An arginine projected from one strand of the target, a bacterial archease domain-containing protein, on a stretch of sheet that also displayed several glutamates. Facing that surface was an antibody Fv made of a heavy chain (HC) and a light chain (LC). Every structure and outcome here was computed rather than measured, so read each binding effect as a prediction.

Target sequence: MPYEYLDDIAISDVAFHAWSDSLEGLFVDAADAVVNTMVEDLGTLRDTVHRPISLEAESVEMLLFQFLQEFIFYKDAEQELLRPGGVEISGKDEEYVLCCQARGEKMDPERHNLLVDVKAVTFHRFSVQAVPEGWQATVVLDT

Starting Fv: VH: EVQLVESGGGLIQPGGSLRLSCAASGLTISRDFMSWVRQAPGKGLEWVSVLIGRSFTKYAGSVKGRFTISRDNSKNTLYLQMNSLRAEDTAVYYCARGDRGFDLDVWGQGTTVTVSS VL: DIQMTQSPSSLSASVGDRVTITCRASQSVNENLNWYQQKPGKAPKLLIYAADFLQSGVPSRFSGSGSGTDFTLTISSLQPEDFATYYCQQFGLKEGMTFGPGTKVDIK

This is the structural model for those sequences.
Amino acid sequence: MPYEYLDDIAISDVAFHAWSDSLEGLFVDAADAVVNTMVEDLGTLRDTVHRPISLEAESVEMLLFQFLQEFIFYKDAEQELLRPGGVEISGKDEEYVLCCQARGEKMDPERHNLLVDVKAVTFHRFSVQAVPEGWQATVVLDT
Amino acid sequence: EVQLVESGGGLIQPGGSLRLSCAASGLTISRDFMSWVRQAPGKGLEWVSVLIGRSFTKYAGSVKGRFTISRDNSKNTLYLQMNSLRAEDTAVYYCARGDRGFDLDVWGQGTTVTVSS
Amino acid sequence: DIQMTQSPSSLSASVGDRVTITCRASQSVNENLNWYQQKPGKAPKLLIYAADFLQSGVPSRFSGSGSGTDFTLTISSLQPEDFATYYCQQFGLKEGMTFGPGTKVDIK
């Protein structure tokens, strides 16, 4: 898997490290990690709901923070578990735009093996870094 | 009632300029994906330009450098400034909106631009 | 640049027929494809978005399918009001938008 959960975190928090050879791939992997915190098997999510996501930010870090919050928002507001369909990022010099076609379905406790509820993405230890192999991020979730 | 109404079309000679307007009512266009799409007589649809969010713009190669898309949020109006017009720019020009996406679910009735000597 | 093709360019059909229109992209567009209907003298109308989601207010006889490079619009039982030209449209932040050349559906 292109992310791994970190074991040395406070009892009420979940953290993960994600990586990819592209920035768009990192965003997909990080969003999957957020949702996989709440659902044991991402393969149980059907594509019956579509939510376009568009975001603007002044940094890659803020763009990722806002992006991950969208998945938590739809889980809370609409009871929908979504995954990114594809992520496009364009921009330079503090003007980034993101478009994503998120897909998923209404939460179904009978069919989805629900795990931990994610309340928010935190700024604690939040980082996004370009590295020689591509991109990596560390994210701490409030649960 | 949700509406987009284009205006500013007309007859112009090659090399001339026109500014098209698209007035919106029943919706606020400040954060939408706003597009211009044109259709030459008897031909298919051709995307011209999009304005996304605050200031991101993109243009079809055939118009890049000659056309400028812009928006005046206080007037809830989208514009297309067309310079250095050519005969192949002759078309009906539609204004269209996507609600935070590229799915154009609201269209105007179009305004006709004819570029002819 | 992404090029789009549609097949057939035109067809004749009777009310009640099942109609299938195909659209092909020159490279993968994932599910980023919309379908529009246009009647003479009118603006286009969105039918299907993101490959297979039905736009609000569009009859359920319309459906879309496909992913990647190959997409299909299906009208399960053609009605008199469905005689029109149909366009597919790929979209993307980096590639912009490209419409297919259109498929005209005429009364037989």
């Amino acid at each position: 898997m292109p992310y791994e959960y970190l074991d040395d975190i406070a009892i009420s928090d979940v953290a993960f490290h994600a990586w990819s050879d592209s920035l768009e791939g990192l965003f997909v992997d990080a969003a999957d990690a957020v949702v996989n915190t709440m659902v044991e098997d991402l393969g149980t999510l059907r594509d019956t709901v579509h939510r376009p996501i568009s975001l603007e930010a002044e940094s890659v870090e803020m763009l990722l923070f806002q992006f991950l919050q969208e998945f938590i928002f739809y889980k809370d507001a609409e009871q929908e578990l979504l995954r990114p369909g594809g992520v496009e990022i364009s921009g330079k010099d503090e003007e980034y735009v993101l478009c994503c076609q998120a897909r998923g379905e209404k939460m179904d406790p009978e069919r989805h093996n629900l795990l931990v509820d994610v309340k928010a993405v935190t700024f604690h230890r939040f980082s996004v870094q370009a590295v020689p192999e591509g991109w990596q991020a560390t994210v701490v979730l409030d649960t | 009632e949700v509406q987009l109404v284009e205006s500013g079309g007309g007859l112009i000679q090659p090399g001339g300029s026109l500014r098209l307007s698209c007035a919106a009512s029943g919706l606020t266009i400040s954060r939408d994906f706003m597009s211009w799409v044109r259709q030459a007589p008897g031909k298919g649809l051709e995307w011209v330009s999009v304005l996304i969010g605050r200031s991101f713009t993109k243009y079809a190669g055939s118009v890049k450098g000659r056309f400028t898309i812009s928006r005046d949020n206080s007037k809830n109006t989208l514009y297309l400034q067309m310079n250095s017009l050519r005969a192949e720019d002759t078309a009906v020009y539609y204004c269209a909106r996507g609600d935070r996406g590229f799915d154009l679910d609201v269209w105007g009735q179009g305004t006709t631009v004819t570029v002819s000597s | 640049d992404i090029q789009m093709t549609q097949s057939p360019s035109s067809l004749s059909a009777s009310v009640g027929d099942r109609v299938t229109i195909t659209c092909r992209a020159s490279q993968s567009v994932n599910e980023n494809l919309n379908w529009y209907q246009q009647k003479p003298g009118k603006a286009p109308k969105l039918l299907i978005y993101a490959a297979d989601f039905l736009q609000s207010g569009v009859p359920s006889r319309f459906s879309g399918s496909g992913s990647g490079t190959d997409f299909t619009l299906t009208i399960s039982s053609l009605q008199p009001e469905d005689f029109a030209t149909y366009y597919c449209q790929q979209f993307g932040l980096k590639e912009g938008m490209t419409f297919g050349p259109g498929t005209k559906v005429d009364i037989k």

Numbering runs sequentially along each chain, without an antibody scheme. Binder residues carry HC or LC, and unlabelled residues belong to the target. The arginine was R103, which met LC residues at one end of the site, while the HC reached E56 at the other. Each step was compared with the parent, the best design up to that point.

## Step 1: HC 54 and LC 53

With R to F at HC position 54 and F to S at LC position 53, the binder was predicted to bind far more weakly than the parent. HC R54 had formed a salt bridge and a backbone hydrogen bond with E56, while LC F53 lay against T48, V49, H50 and R103. The variant could not be placed reliably on the target. Losing either the charge or the broad ring could explain that.

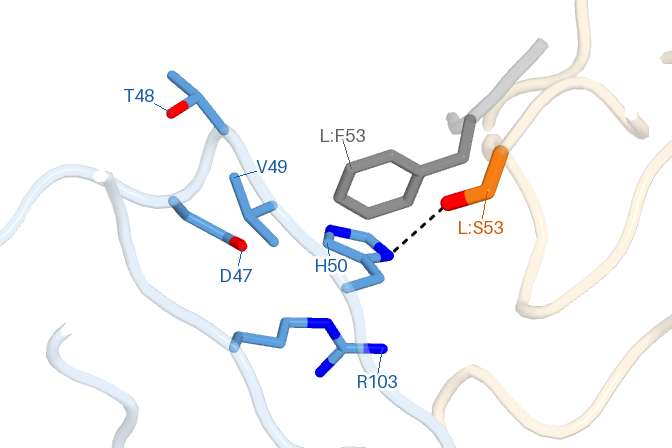
F to S at LC position 53 beside T48, V49, H50 and R103, with the old side chain gray, the new one orange and target residues blue. Only one of the repeated predictions is pictured each time, with dashes for its possible hydrogen bonds; a bond that most other predictions lack is treated as absent in the text.

## Step 2: LC 31 and LC 53

Given E to Q at LC position 31 and F to T at LC position 53, the binder fell far below the parent in the predictions. Both original residues had touched R103, and again no dependable complex emerged. Glutamine keeps glutamate's shape, whereas threonine is much smaller than phenylalanine, making the lost ring the likelier culprit.

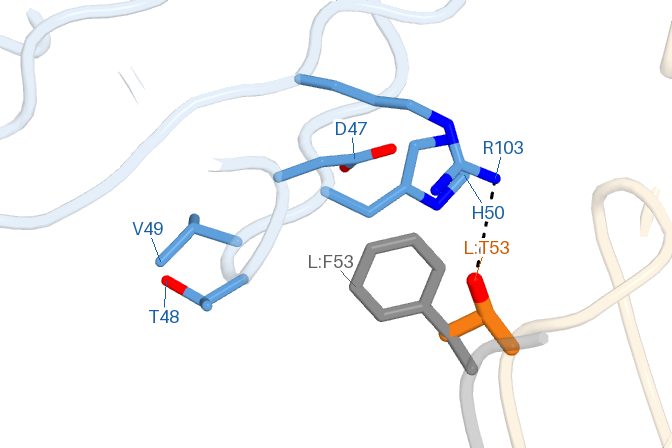
F to T at LC position 53, near T48, V49, H50 and R103.

## Step 3: LC 93 and LC 94

Carrying L to T at LC position 93 and K to F at LC position 94, the modelled complex appeared far less stable than the parent's. In CDR-L3, LC L93 had spread across E88, I89, S90, V97 and C99, and LC K94 had made a salt bridge with E24. The mutations removed nonpolar reach and positive charge together, and the binding arrangement became uncertain.

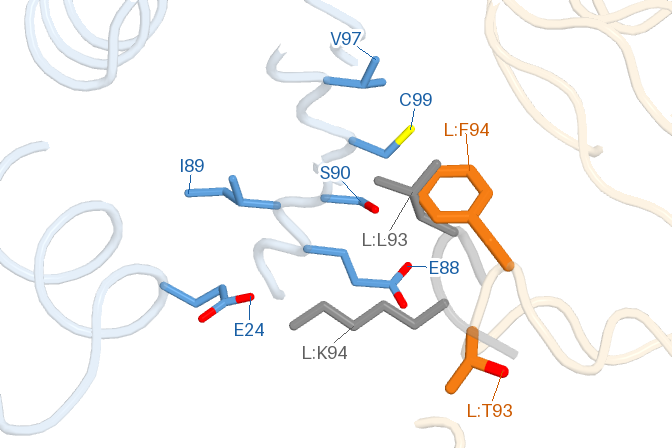
L to T at LC position 93 and K to F at LC position 94, laid onto the parent's pose near E24, E88, I89, S90, V97 and C99.

## Step 4: LC 92 and LC 94

For G to F at LC position 92 with K to L at LC position 94, the prediction was a large loss of binding. LC G92 had only grazed E88, but glycine allows backbone shapes that other residues resist. Leucine, meanwhile, could not pair with E24 as lysine had. No trustworthy structure was available to separate these explanations.

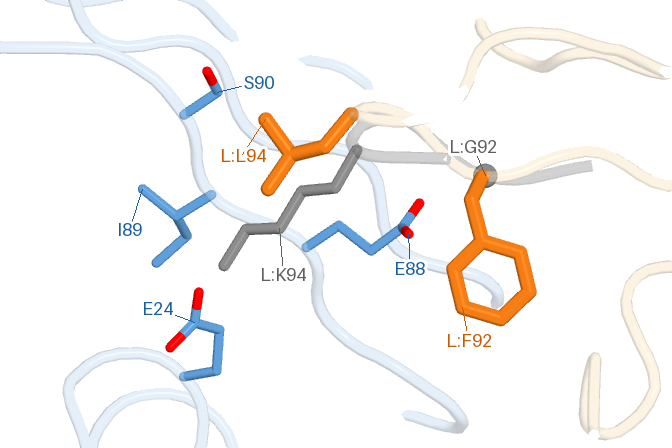
G to F at LC position 92 and K to L at LC position 94, with E24, E88, I89 and S90.

## Step 5: HC 53 and LC 52

With G to R at HC position 53 and D to T at LC position 52, the binder was predicted to roughly match the parent, which was retained. Where glycine had skimmed E56, HC R53 rested against S54 and E56 and hydrogen-bonded to the S54 backbone. LC T52 gave up the aspartate's salt bridge with R103. A gain may have offset a loss, or neither mattered much.

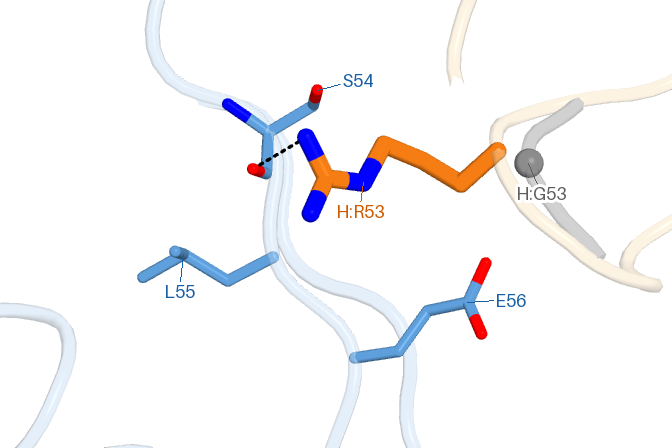
G to R at HC position 53, beside S54, L55 and E56.

## Step 6: HC 54 and LC 92

After R to K at HC position 54 and G to L at LC position 92, the binder underperformed the parent in the calculations. HC K54 kept the backbone hydrogen bond to E56 but lacked the salt bridge. LC L92 pressed against E88, while LC K94 lost its backbone hydrogen bond to E88 and touched S90. The extra bulk may have displaced the loop.

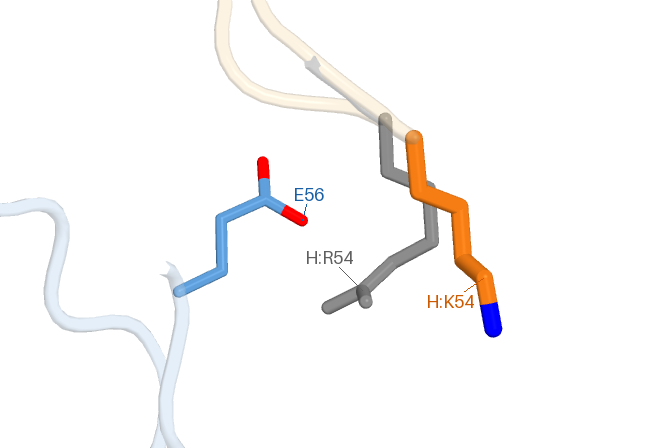
R to K at HC position 54, next to E56.

## Step 7: HC 54 and LC 53

Carrying R to A at HC position 54 and F to L at LC position 53, the complex was computed to be far less stable, and no convincing placement was found. Alanine offered E56 no charge. Leucine stayed hydrophobic but lacked a flat face for H50 and R103. Each replacement of LC F53 had now fared badly, though always alongside another mutation.

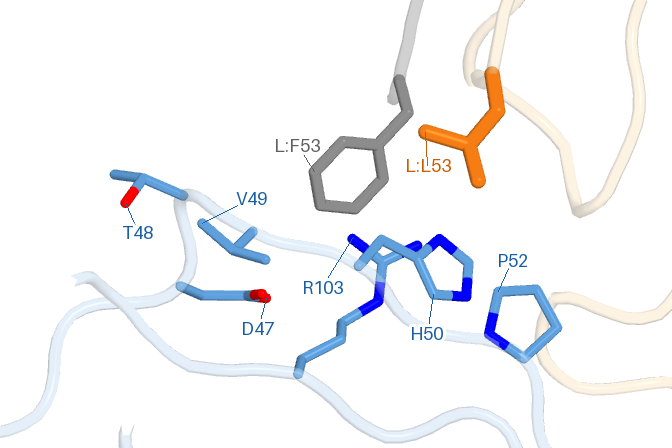
F to L at LC position 53, among T48, V49, H50, P52 and R103.

## Step 8: HC 53 and LC 31

For G to L at HC position 53 with E to Y at LC position 31, the prediction was stronger binding, and this variant became the parent. HC L53 covered S54, L55 and E56, a patch that glycine had left mostly bare. LC Y31 maintained the contact with R103, and aromatic rings generally sit well against arginine.

HC R31 also gained a salt bridge with E56, while HC R54 exchanged its backbone hydrogen bond there for side-chain packing. Fuller coverage of the strand was a plausible cause, but neither mutation was tested alone.

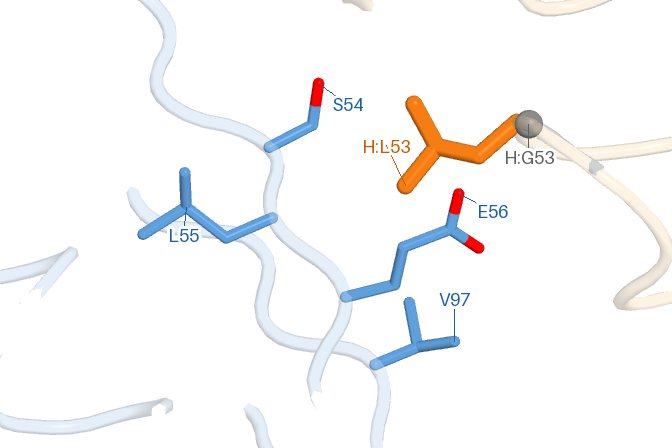
G to L at HC position 53, with S54, L55, E56 and V97.

## Step 9: LC 91 and LC 93

With F to L at LC position 91 and L to V at LC position 93, the binder was expected to bind far less well than the parent. LC L91 lost the ring's contact with Q101. The shorter LC V93 no longer reached V97, although it added a backbone hydrogen bond to S90. New contacts elsewhere, including HC R100 with S54 and LC N30 with G86, apparently could not compensate.

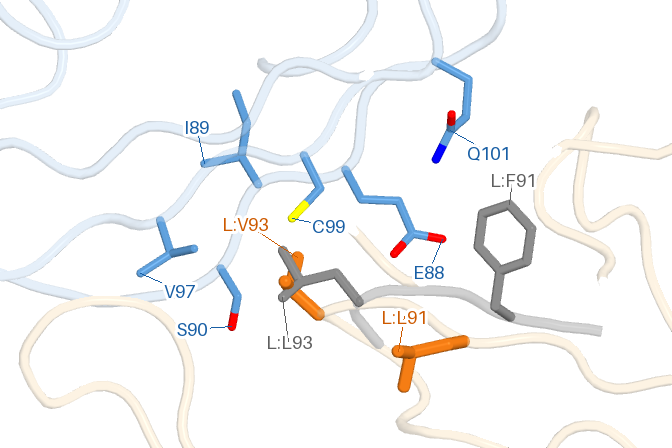
F to L at LC position 91 and L to V at LC position 93, facing E88, I89, S90, V97, C99 and Q101.

## Step 10: LC 91 and LC 94

Given F to L at LC position 91 and K to N at LC position 94, the binder scored far below the parent in the predictions. LC L91 only brushed E88 and Q101. LC N94 hydrogen-bonded to S90 and the I89 backbone, replacing lysine's links to E24 and E88. Neutral hydrogen bonds may have been a poor trade beside these acids, though the lost ring could also be responsible.

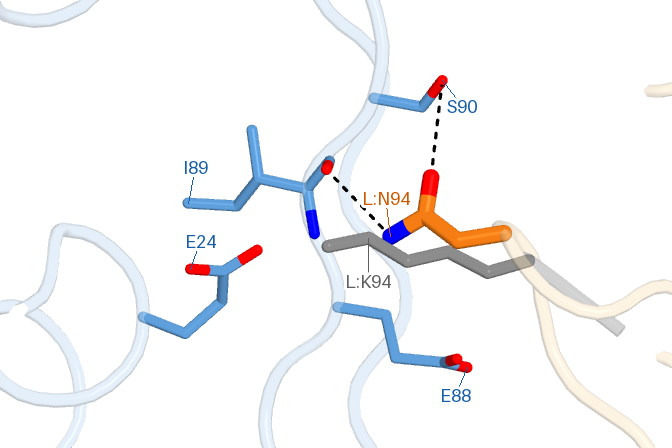
K to N at LC position 94, near E24, E88, I89 and S90.

## Step 11: LC 91 and LC 92

Carrying F to Y at LC position 91 and G to A at LC position 92, the modelled complex looked far less stable than the parent's. LC Y91 still met Q101 and LC A92 still grazed E88, so those contacts did not explain the size of the drop. However, LC K94 lost its backbone hydrogen bond to E88, as in step 6, hinting that the loop depended on glycine.

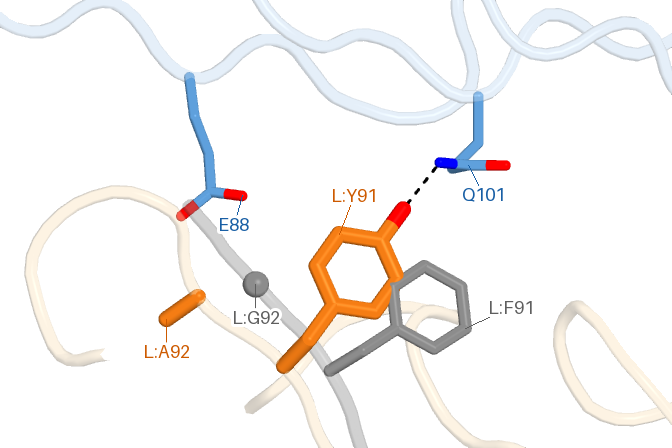
F to Y at LC position 91 and G to A at LC position 92, beside E88 and Q101.

## Step 12: HC 56 and HC 102

For F to W at both HC position 56 and HC position 102, the prediction was improved binding, and the pair was carried forward. HC W102 settled against C99, which phenylalanine had scarcely reached. HC W56 kept V97 but left S90, and HC L53 now touched V97 too. The larger rings probably covered the nonpolar V97 and C99 patch more completely.

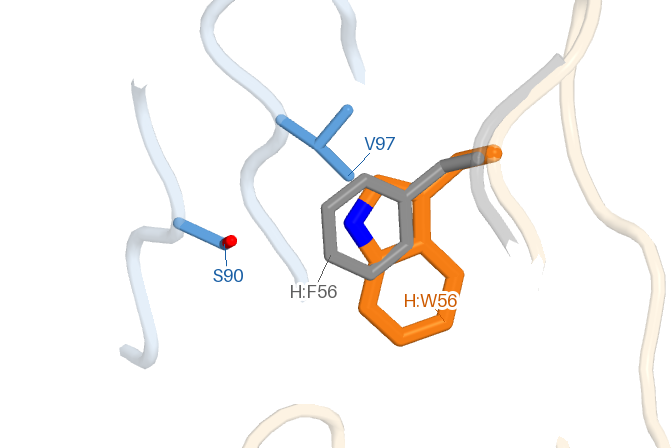
F to W at HC position 56, with S90 and V97.

## Step 13: HC 99 and LC 32

With D to E at HC position 99 and N to L at LC position 32, the binder was predicted to bind more weakly than the parent. Either acid made only marginal contact with P52. LC L32 leaned on Q101, where asparagine had lightly touched E88 and Q101. The contacts offered no clear explanation, although leucine may have suited these polar neighbours poorly.

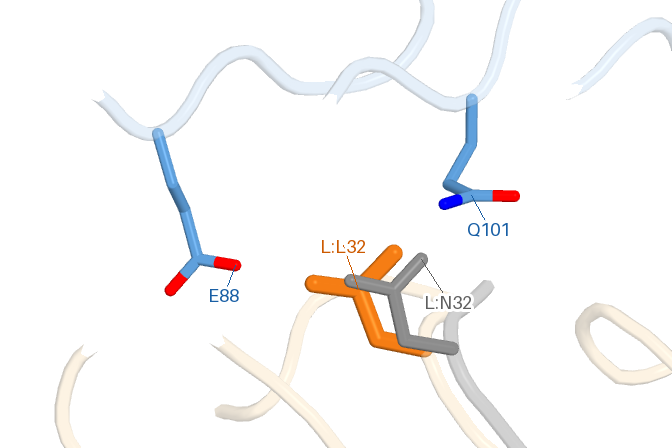
N to L at LC position 32, near E88 and Q101.

## Step 14: HC 54 and LC 95

After R to K at HC position 54 and E to S at LC position 95, the binder performed about like the parent in the calculations, and the parent stayed. HC K54 traded arginine's packing and salt bridge for a backbone hydrogen bond to E56. Neither residue at LC 95 held a lasting target contact. Lysine's apparent tolerance here pointed toward LC L92 as the problem in step 6, though the parents differed.

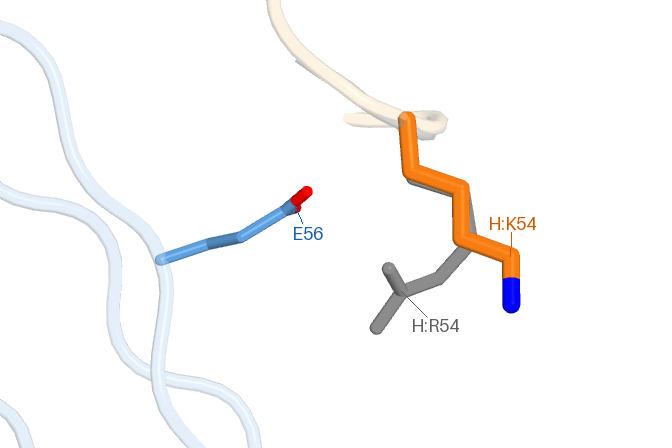
R to K at HC position 54, alongside E56.

## Step 15: HC 53 and LC 31

Carrying L to G at HC position 53 and Y to E at LC position 31, the complex was predicted to be less stable than the parent's. This reversal of step 8 uncovered S54, L55 and V97 and loosened the contact with R103. HC R54 swapped its E56 salt bridge for a backbone hydrogen bond, and HC W56 gained a hydrogen bond to S90. The result supported the step 8 pair without dividing the credit.

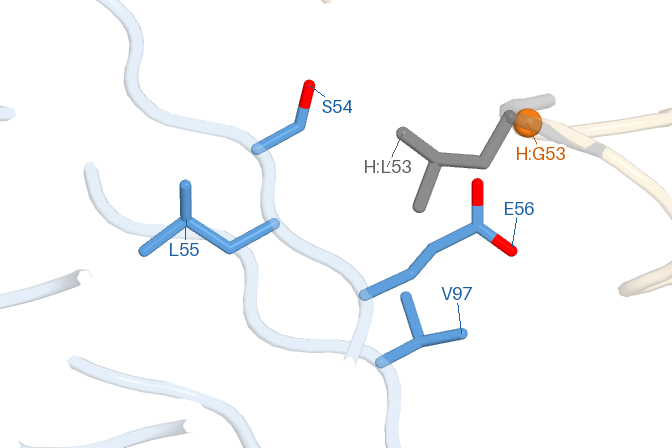
L to G at HC position 53, with S54, L55, E56 and V97.

## The final design and its target

The best design came from step 12 and combined HC L53, HC W56, HC W102 and LC Y31. It was predicted to bind far better than the starting Fv, with a confidently modelled interface.

Final Fv: VH: EVQLVESGGGLIQPGGSLRLSCAASGLTISRDFMSWVRQAPGKGLEWVSVLILRSWTKYAGSVKGRFTISRDNSKNTLYLQMNSLRAEDTAVYYCARGDRGWDLDVWGQGTTVTVSS VL: DIQMTQSPSSLSASVGDRVTITCRASQSVNYNLNWYQQKPGKAPKLLIYAADFLQSGVPSRFSGSGSGTDFTLTISSLQPEDFATYYCQQFGLKEGMTFGPGTKVDIK

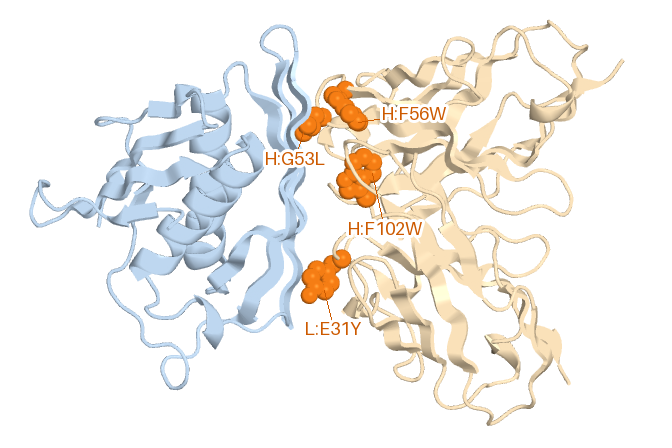
The whole final complex, with the target pale blue, the binder pale orange and side chains that differ from the start shown as orange spheres.

Because mutations came in pairs, preferences at single positions remain inferences. The predictions favored large hydrophobic side chains over the strands: leucine at HC 53 across S54 to E56, tryptophans at HC 56 and HC 102 over V97 and C99, and leucine at LC 93 spanning E88 to S90, V97 and C99. They also favored aromatic rings at LC 31 and LC 53 around R103 and H50, and phenylalanine at LC 91 against Q101.

Among the acids, the models preferred lysine at LC 94 for E24 and a basic residue at HC 54 near E56. HC F33, LC Y49, LC A50 and LC D52 completed the interface, and only the last was ever varied. The predictions argued against shrinking the hydrophobic anchors, removing those positive charges, or putting any side chain in place of LC G92.